The target is bacterial ribonuclease H, with the sequence: MALIATNHLGLGKLQYLKFRTCLEKQLNFNHICLYTDGGSKGNPGPGSIAVIICNSDNAILHEYSECIGHCTNNQAEYKALIKGLDLSAKYTRRKVTCYSDSELLIKQMNGQYRLKNDELRKLFHHVLDLVRMYDEVVFQHVFRGNQRITRADQLVKQAHTGRHMNRVHVIP

The starting design is a 68-residue minibinder: MSTPEELMERLREKGYKVSENNNIKVERPGKDDVFIEYNSEKKEFEIQLYGDDDEFASDVDEVMEILQ

All structures and changes in binding described here are computational predictions, and none has been checked by experiment.

The binder mutant F35R/Y50R is predicted to weaken binding greatly relative to the starting design. On strand 3, binder F35 lies against target E103, L104, K107 and Y113, while the loop residue Y50 rests on target Q112 and Y113. The mutant cannot be placed reliably, so its contacts are unknown. Exchanging both rings for flexible, charged side chains probably removes important packing.

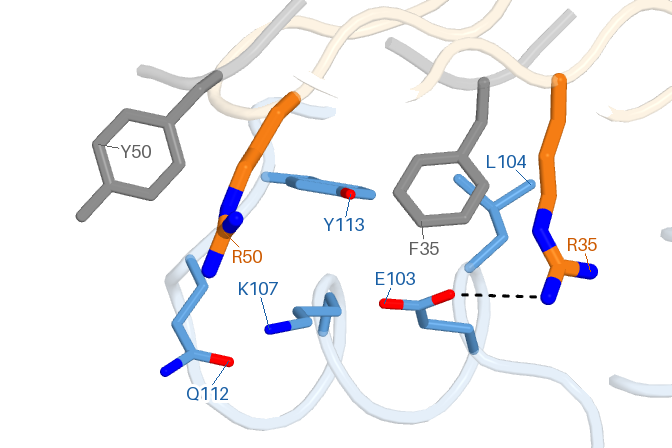
F35R/Y50R near target E103, L104, K107, Q112 and Y113, with old side chains in gray, new ones in orange and target residues in blue. Only one of the repeated predictions is pictured each time, with dashes for its possible hydrogen bonds; the text follows the consensus of the predictions, so the two can differ.

N22S/D54W is expected to be a much weaker binder. In the binder's loops, S22 keeps the hydrogen bond to target E77, but W54 only leans on target K116 and N117, whose backbone the aspartate hydrogen-bonded. Binder G51 also loses its bonds to target Q112 and R114, suggesting that the bulky indole unsettles this loop.

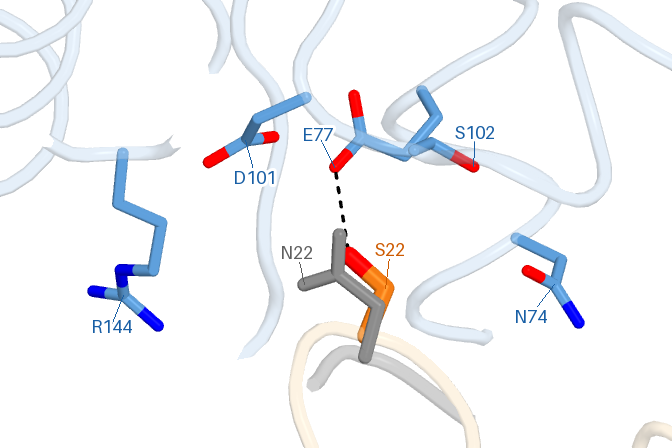
N22S with target N74, E77, D101, S102 and R144.

N23F/D33Y/F35M/L49F is far inferior by the score. In the starting binder, N23 hydrogen-bonds to target N74, the D33 backbone bonds to target Y113, F35 covers the patch around target L104, and L49 only grazes the target. No dependable complex emerges for the mutant, and the loss cannot be assigned to any one substitution.

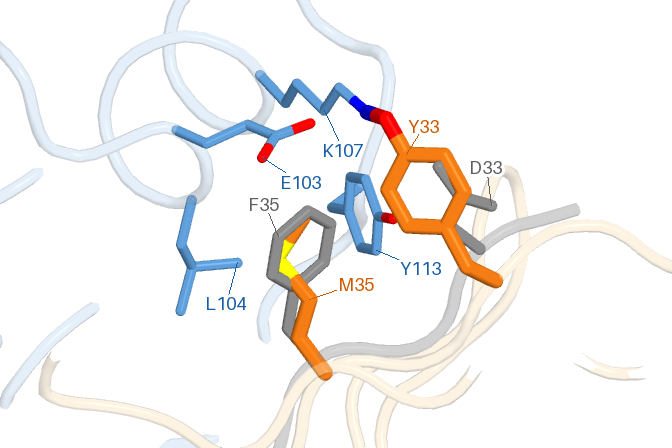
F35M and D33Y with target E103, L104, K107 and Y113.

N21D/N22G is predicted to leave binding about the same. Binder D21 forms a salt bridge with target R144 in place of a hydrogen bond, but sits near the like charge of target D101. Glycine at binder position 22 gives up the hydrogen bond to target E77, which therefore appears dispensable. Neither substitution is kept.

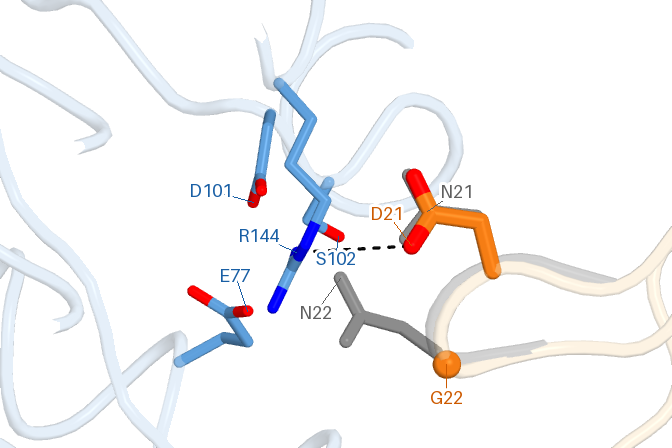
N21D/N22G with target E77, D101, S102 and R144.

N21D/N22G/E41D/D52Q scores about level with the starting design, which remains the best design so far. Binder D21 and G22 behave as before. D41 reproduces the glutamate's contacts with target P44 and H70, and binder residue 52 only brushes target R114 in either form, so the added loop substitutions change little.

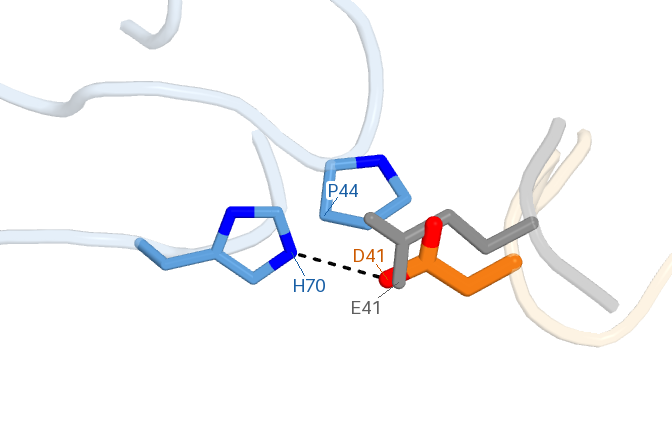
E41D with target P44 and H70.

N23Q/Y38T is predicted to be very harmful. Binder Q23 still hydrogen-bonds to target N74 and now reaches target L104, and T38 keeps the backbone bond to target N43. The losses lie nearby: binder E37 no longer bonds to the target N74 backbone, and binder E46 lets go of target N117. The substitutions may shift how the sheet sits on the target.

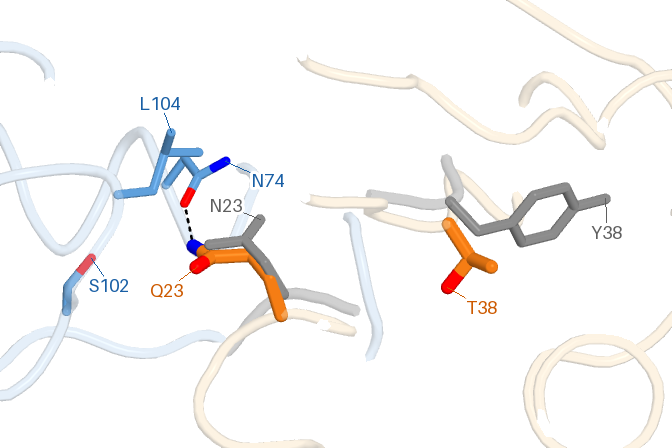
N23Q/Y38T with target N74, S102 and L104.

D33S is predicted to be harmless but brings no gain, and is not kept. Serine in this binder loop removes a negative charge close to target E103 and preserves the backbone bond to target Y113. Any relief may be offset by the loss of the bond between binder G51 and target R114.

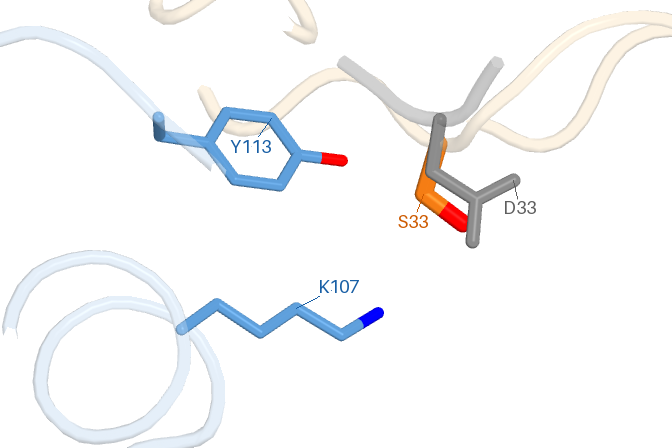
D33S with target K107 and Y113.

N21D alone is expected neither to help nor to hurt, and is set aside. The binder's asparagine hydrogen-bonds to target R144 and to the backbone of target D101. Aspartate pairs with the arginine's charge but faces the D101 carboxylate, so attraction and repulsion plausibly cancel.

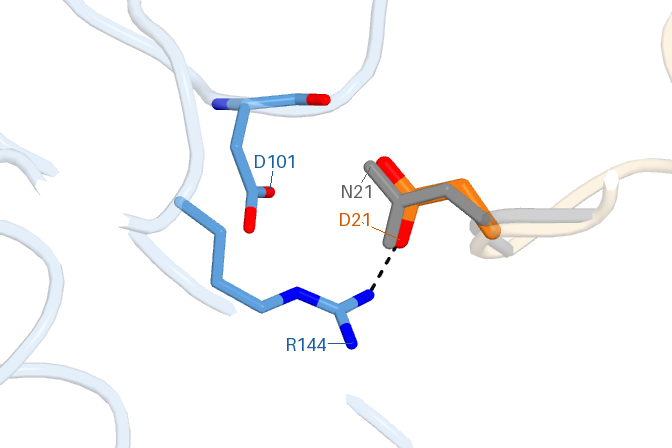
N21D with target D101 and R144.

E37W is predicted to weaken binding. From strand 3, binder E37 nestles against target N43 and N74 and hydrogen-bonds to both, including the N74 backbone. Tryptophan contacts target L104 and L120 instead. That hydrophobic contact apparently cannot replace a carboxylate well matched to the target's amide groups.

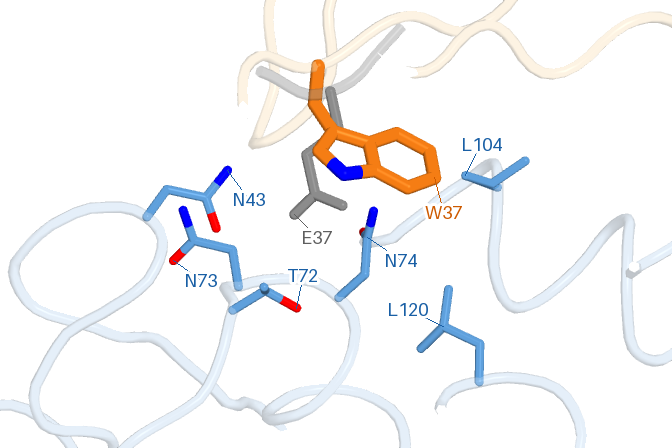
E37W with target N43, N74, L104 and L120.

E37L is expected to hurt severely. Leucine still touches target N74, but its side chain cannot form the glutamate's hydrogen bonds, and binder E46 loses its packing against target N117. Together with the tryptophan result, this suggests that the site needs hydrogen-bond acceptors more than nonpolar bulk.

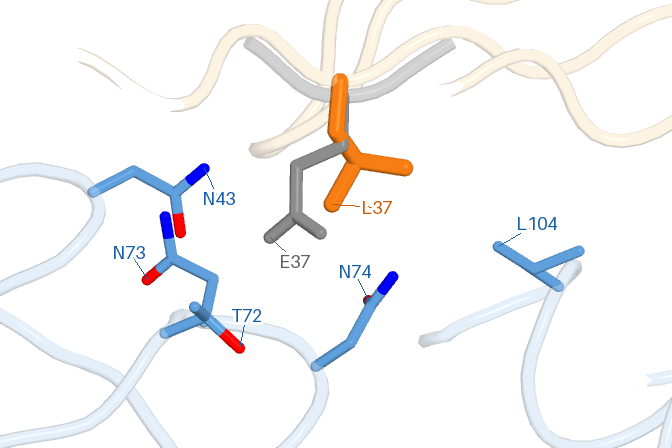
E37L with target N43, T72, N73, N74 and L104.

By the score, E37L/Y38R/L49H/D54S is inferior to the starting design. Binder L37 lies against target N74 and L104, again without hydrogen bonds. R38 retains the backbone bond to target N43, H49 stays peripheral, and S54 bonds to the backbone of target K116 but not N117. New contacts, such as binder F56 against target K116, may explain why the penalty is milder than for E37L alone.

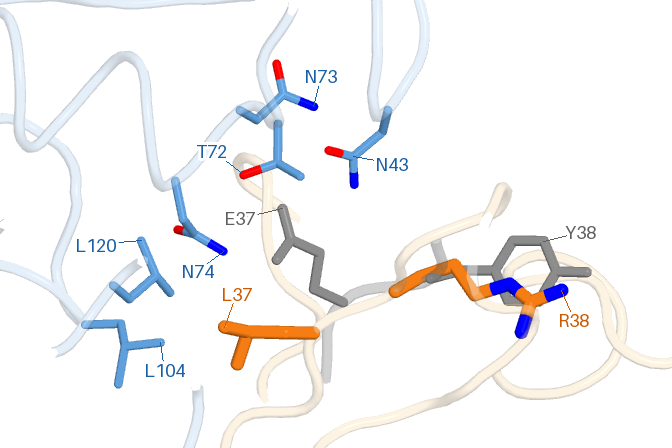
E37L and Y38R with target N43, N74, L104 and L120.

F35M/E46D is predicted to weaken binding sharply. Binder M35 touches target L104 and Y113 but misses E103 and K107, which the ring also covered. On strand 4, D46 keeps the hydrogen bond to target N117 without the accompanying packing. Binder E37 also loses part of its hold on target N43 and N74. Either substitution could contribute.

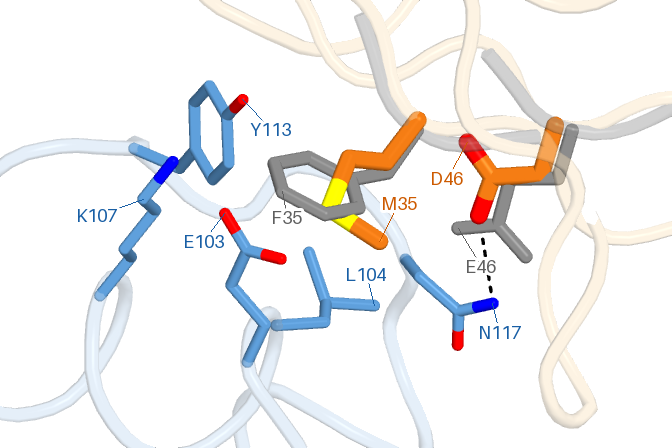
F35M/E46D with target E103, L104, K107, Y113 and N117.

E41D alone makes no appreciable difference to predicted binding, and the starting design stays in place. The shorter acid still rests on target P44 and hydrogen-bonds to target H70, so this binder loop seems to accommodate either length.

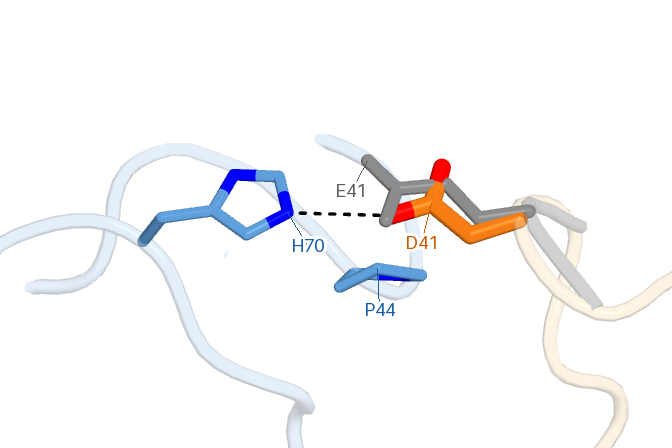
E41D with target P44 and H70.

Q48A is predicted to strengthen binding and becomes the best design so far. On strand 4, binder Q48 contacts target L104 and hydrogen-bonds to target Q108; alanine keeps only the L104 contact. The contacts alone do not explain the gain. Possibly, holding a polar amide beside a leucine costs more in lost hydration than its hydrogen bond repays.

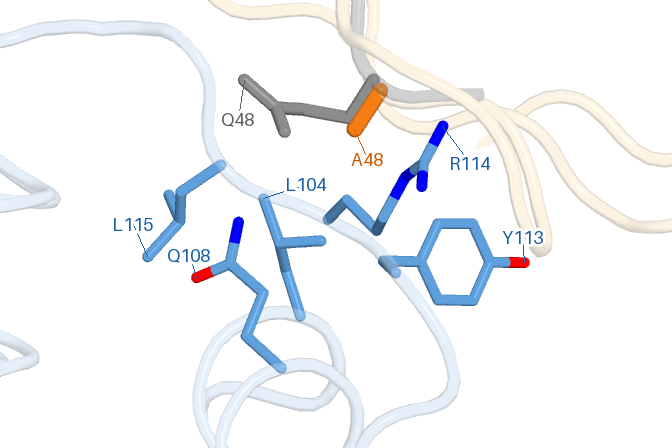
Q48A with target L104, Q108, Y113, R114 and L115.

Y50F, made on the Q48A design, is predicted to be neutral and is not retained. Phenylalanine lies against target Q112 and Y113 as tyrosine does, suggesting that the ring matters more than its hydroxyl. A salt bridge between binder D52 and target R114, present in the Q48A model, disappears without evident cost.

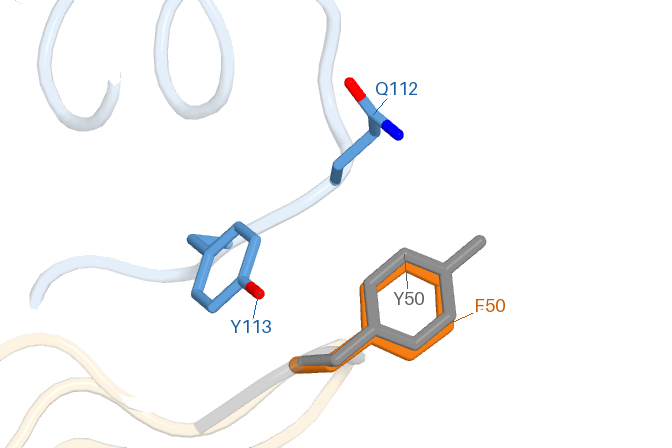
Y50F with target Q112 and Y113.

N22R/K25H/L49F/D54N is expected to be a weaker binder than the Q48A design. Binder R22 gains salt bridges with target D37, E77 and D153, although it approaches the positive target R144. Meanwhile, H25 on strand 2 loses the lysine's salt bridge to target E103, N54 loses the bond to the target K116 backbone, and F49 makes only glancing contact. These losses may outweigh the new charge pairs.

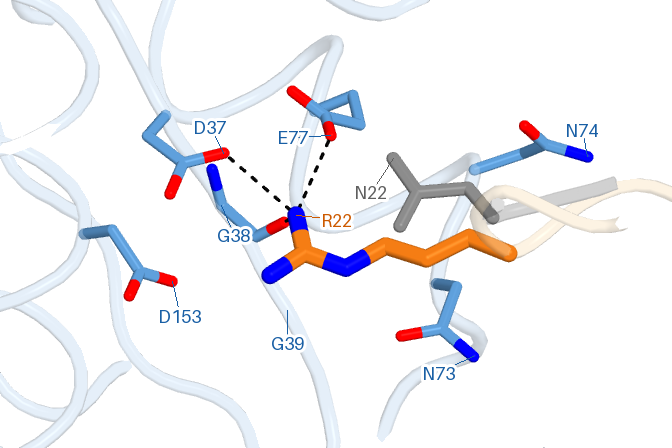
N22R with target D37, G38, N73, E77 and D153.

N21D/E46D/Y50F/D52Q is predicted to be helpful, and all four substitutions join Q48A in the best design so far. Binder D46 keeps the hydrogen bond to target N117, and F50 stays against target Q112 and Y113. However, D21 trades a hydrogen bond for charge repulsion at target D101, and Q52 gives up the salt bridge to target R114, so the contacts do not account for the improvement. Tolerance of E46D here hints that F35M was the main liability in F35M/E46D.

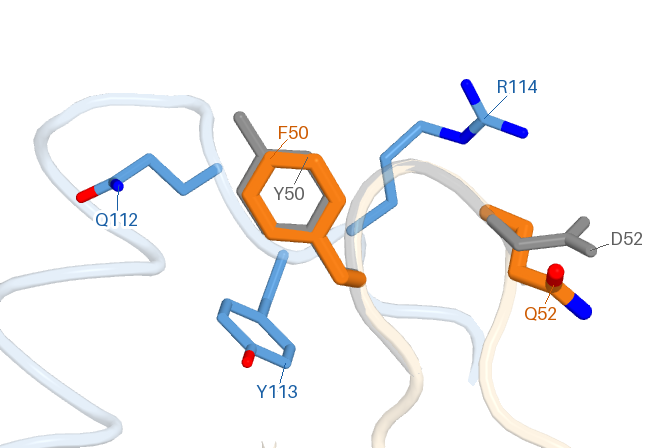
Y50F and D52Q with target Q112, Y113 and R114.

F35I/N39Q/E41D/F50Y is far inferior by the score to the best design so far, and is discarded. Binder I35 no longer reaches target K107, Q39 gains contact with target T72, D41 loses the bond to target H70, and Y50 packs much like phenylalanine. Binder E37 also loosens at target N43 and N74. Because the exchanges at binder positions 41 and 50 were neutral alone, suspicion falls on the strand 3 substitutions, particularly the loss of the ring.

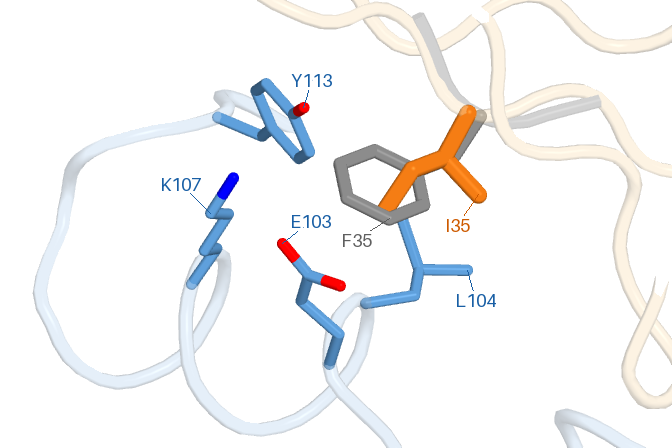
F35I with target E103, L104, K107 and Y113.

N22G/A48F is expected to be a stronger binder than the best design so far, and both substitutions are kept. Whereas binder A48 contacts only target L104, F48 extends to target L115 and L120 as well. G22 gives up the contacts that asparagine makes with target D101 and S102 in the parent design, while binder Q52 and D54 gain bonds to the backbone of target R114 and N117, respectively. Filling a leucine-lined site is the likeliest source of the gain, although A48F is not tested alone.

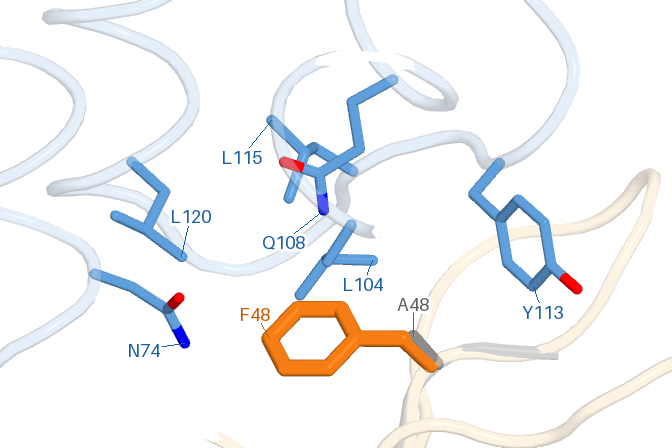
A48F with target L104, Q108, Y113, L115 and L120.

The best design overall carries N21D/N22G/E46D/Q48F/Y50F/D52Q and is predicted to bind far more strongly than the starting design. Its sequence is: MSTPEELMERLREKGYKVSEDGNIKVERPGKDDVFIEYNSEKKEFDIFLFGQDDEFASDVDEVMEILQ

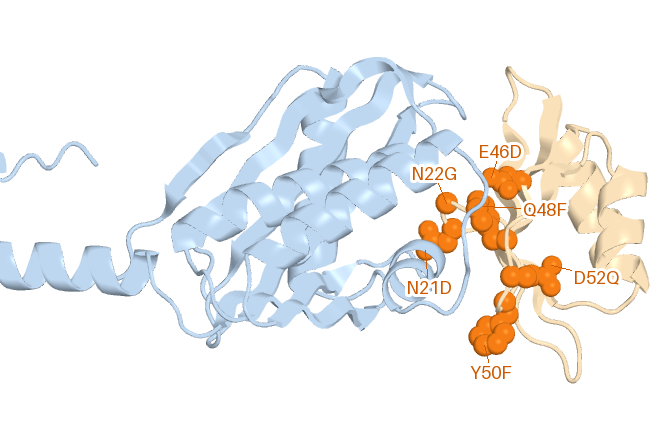
The final complex, with the target in pale blue, the binder in pale orange and side chains that differ from the start as orange spheres.

The predictions favor a binder that lays aromatic rings across the target surface around L104 and Y113. Phenylalanine suits binder position 35, where every mutant lacking it fares much worse, though each also carries other substitutions. Position 48 prefers a nonpolar side chain, with phenylalanine reaching target L104, L115 and L120, and position 50 accepts phenylalanine or tyrosine against target Q112 and Y113.

Around these rings, the predictions favor specific polar contacts. Glutamate at binder position 37, bonded to target N43 and N74, has the most direct support. The best design also keeps binder N23 against target N74, K25 paired with target E103, an acid at position 46 bonded to target N117, D53 paired with target R114, and D54 on the backbone of target K116 and N117. Backbone hydrogen bonds tie binder Y38 and S40 to target N43, and binder G51 and Q52 to the target loop spanning Q112 to R114.

Binder positions 21, 22, 33, 41 and 52 tolerate modest changes. The predictions argue against hydrophobic replacements for binder E37 and, less directly, against removing the F35 ring, replacing D54, or adding salt bridges at the expense of established contacts.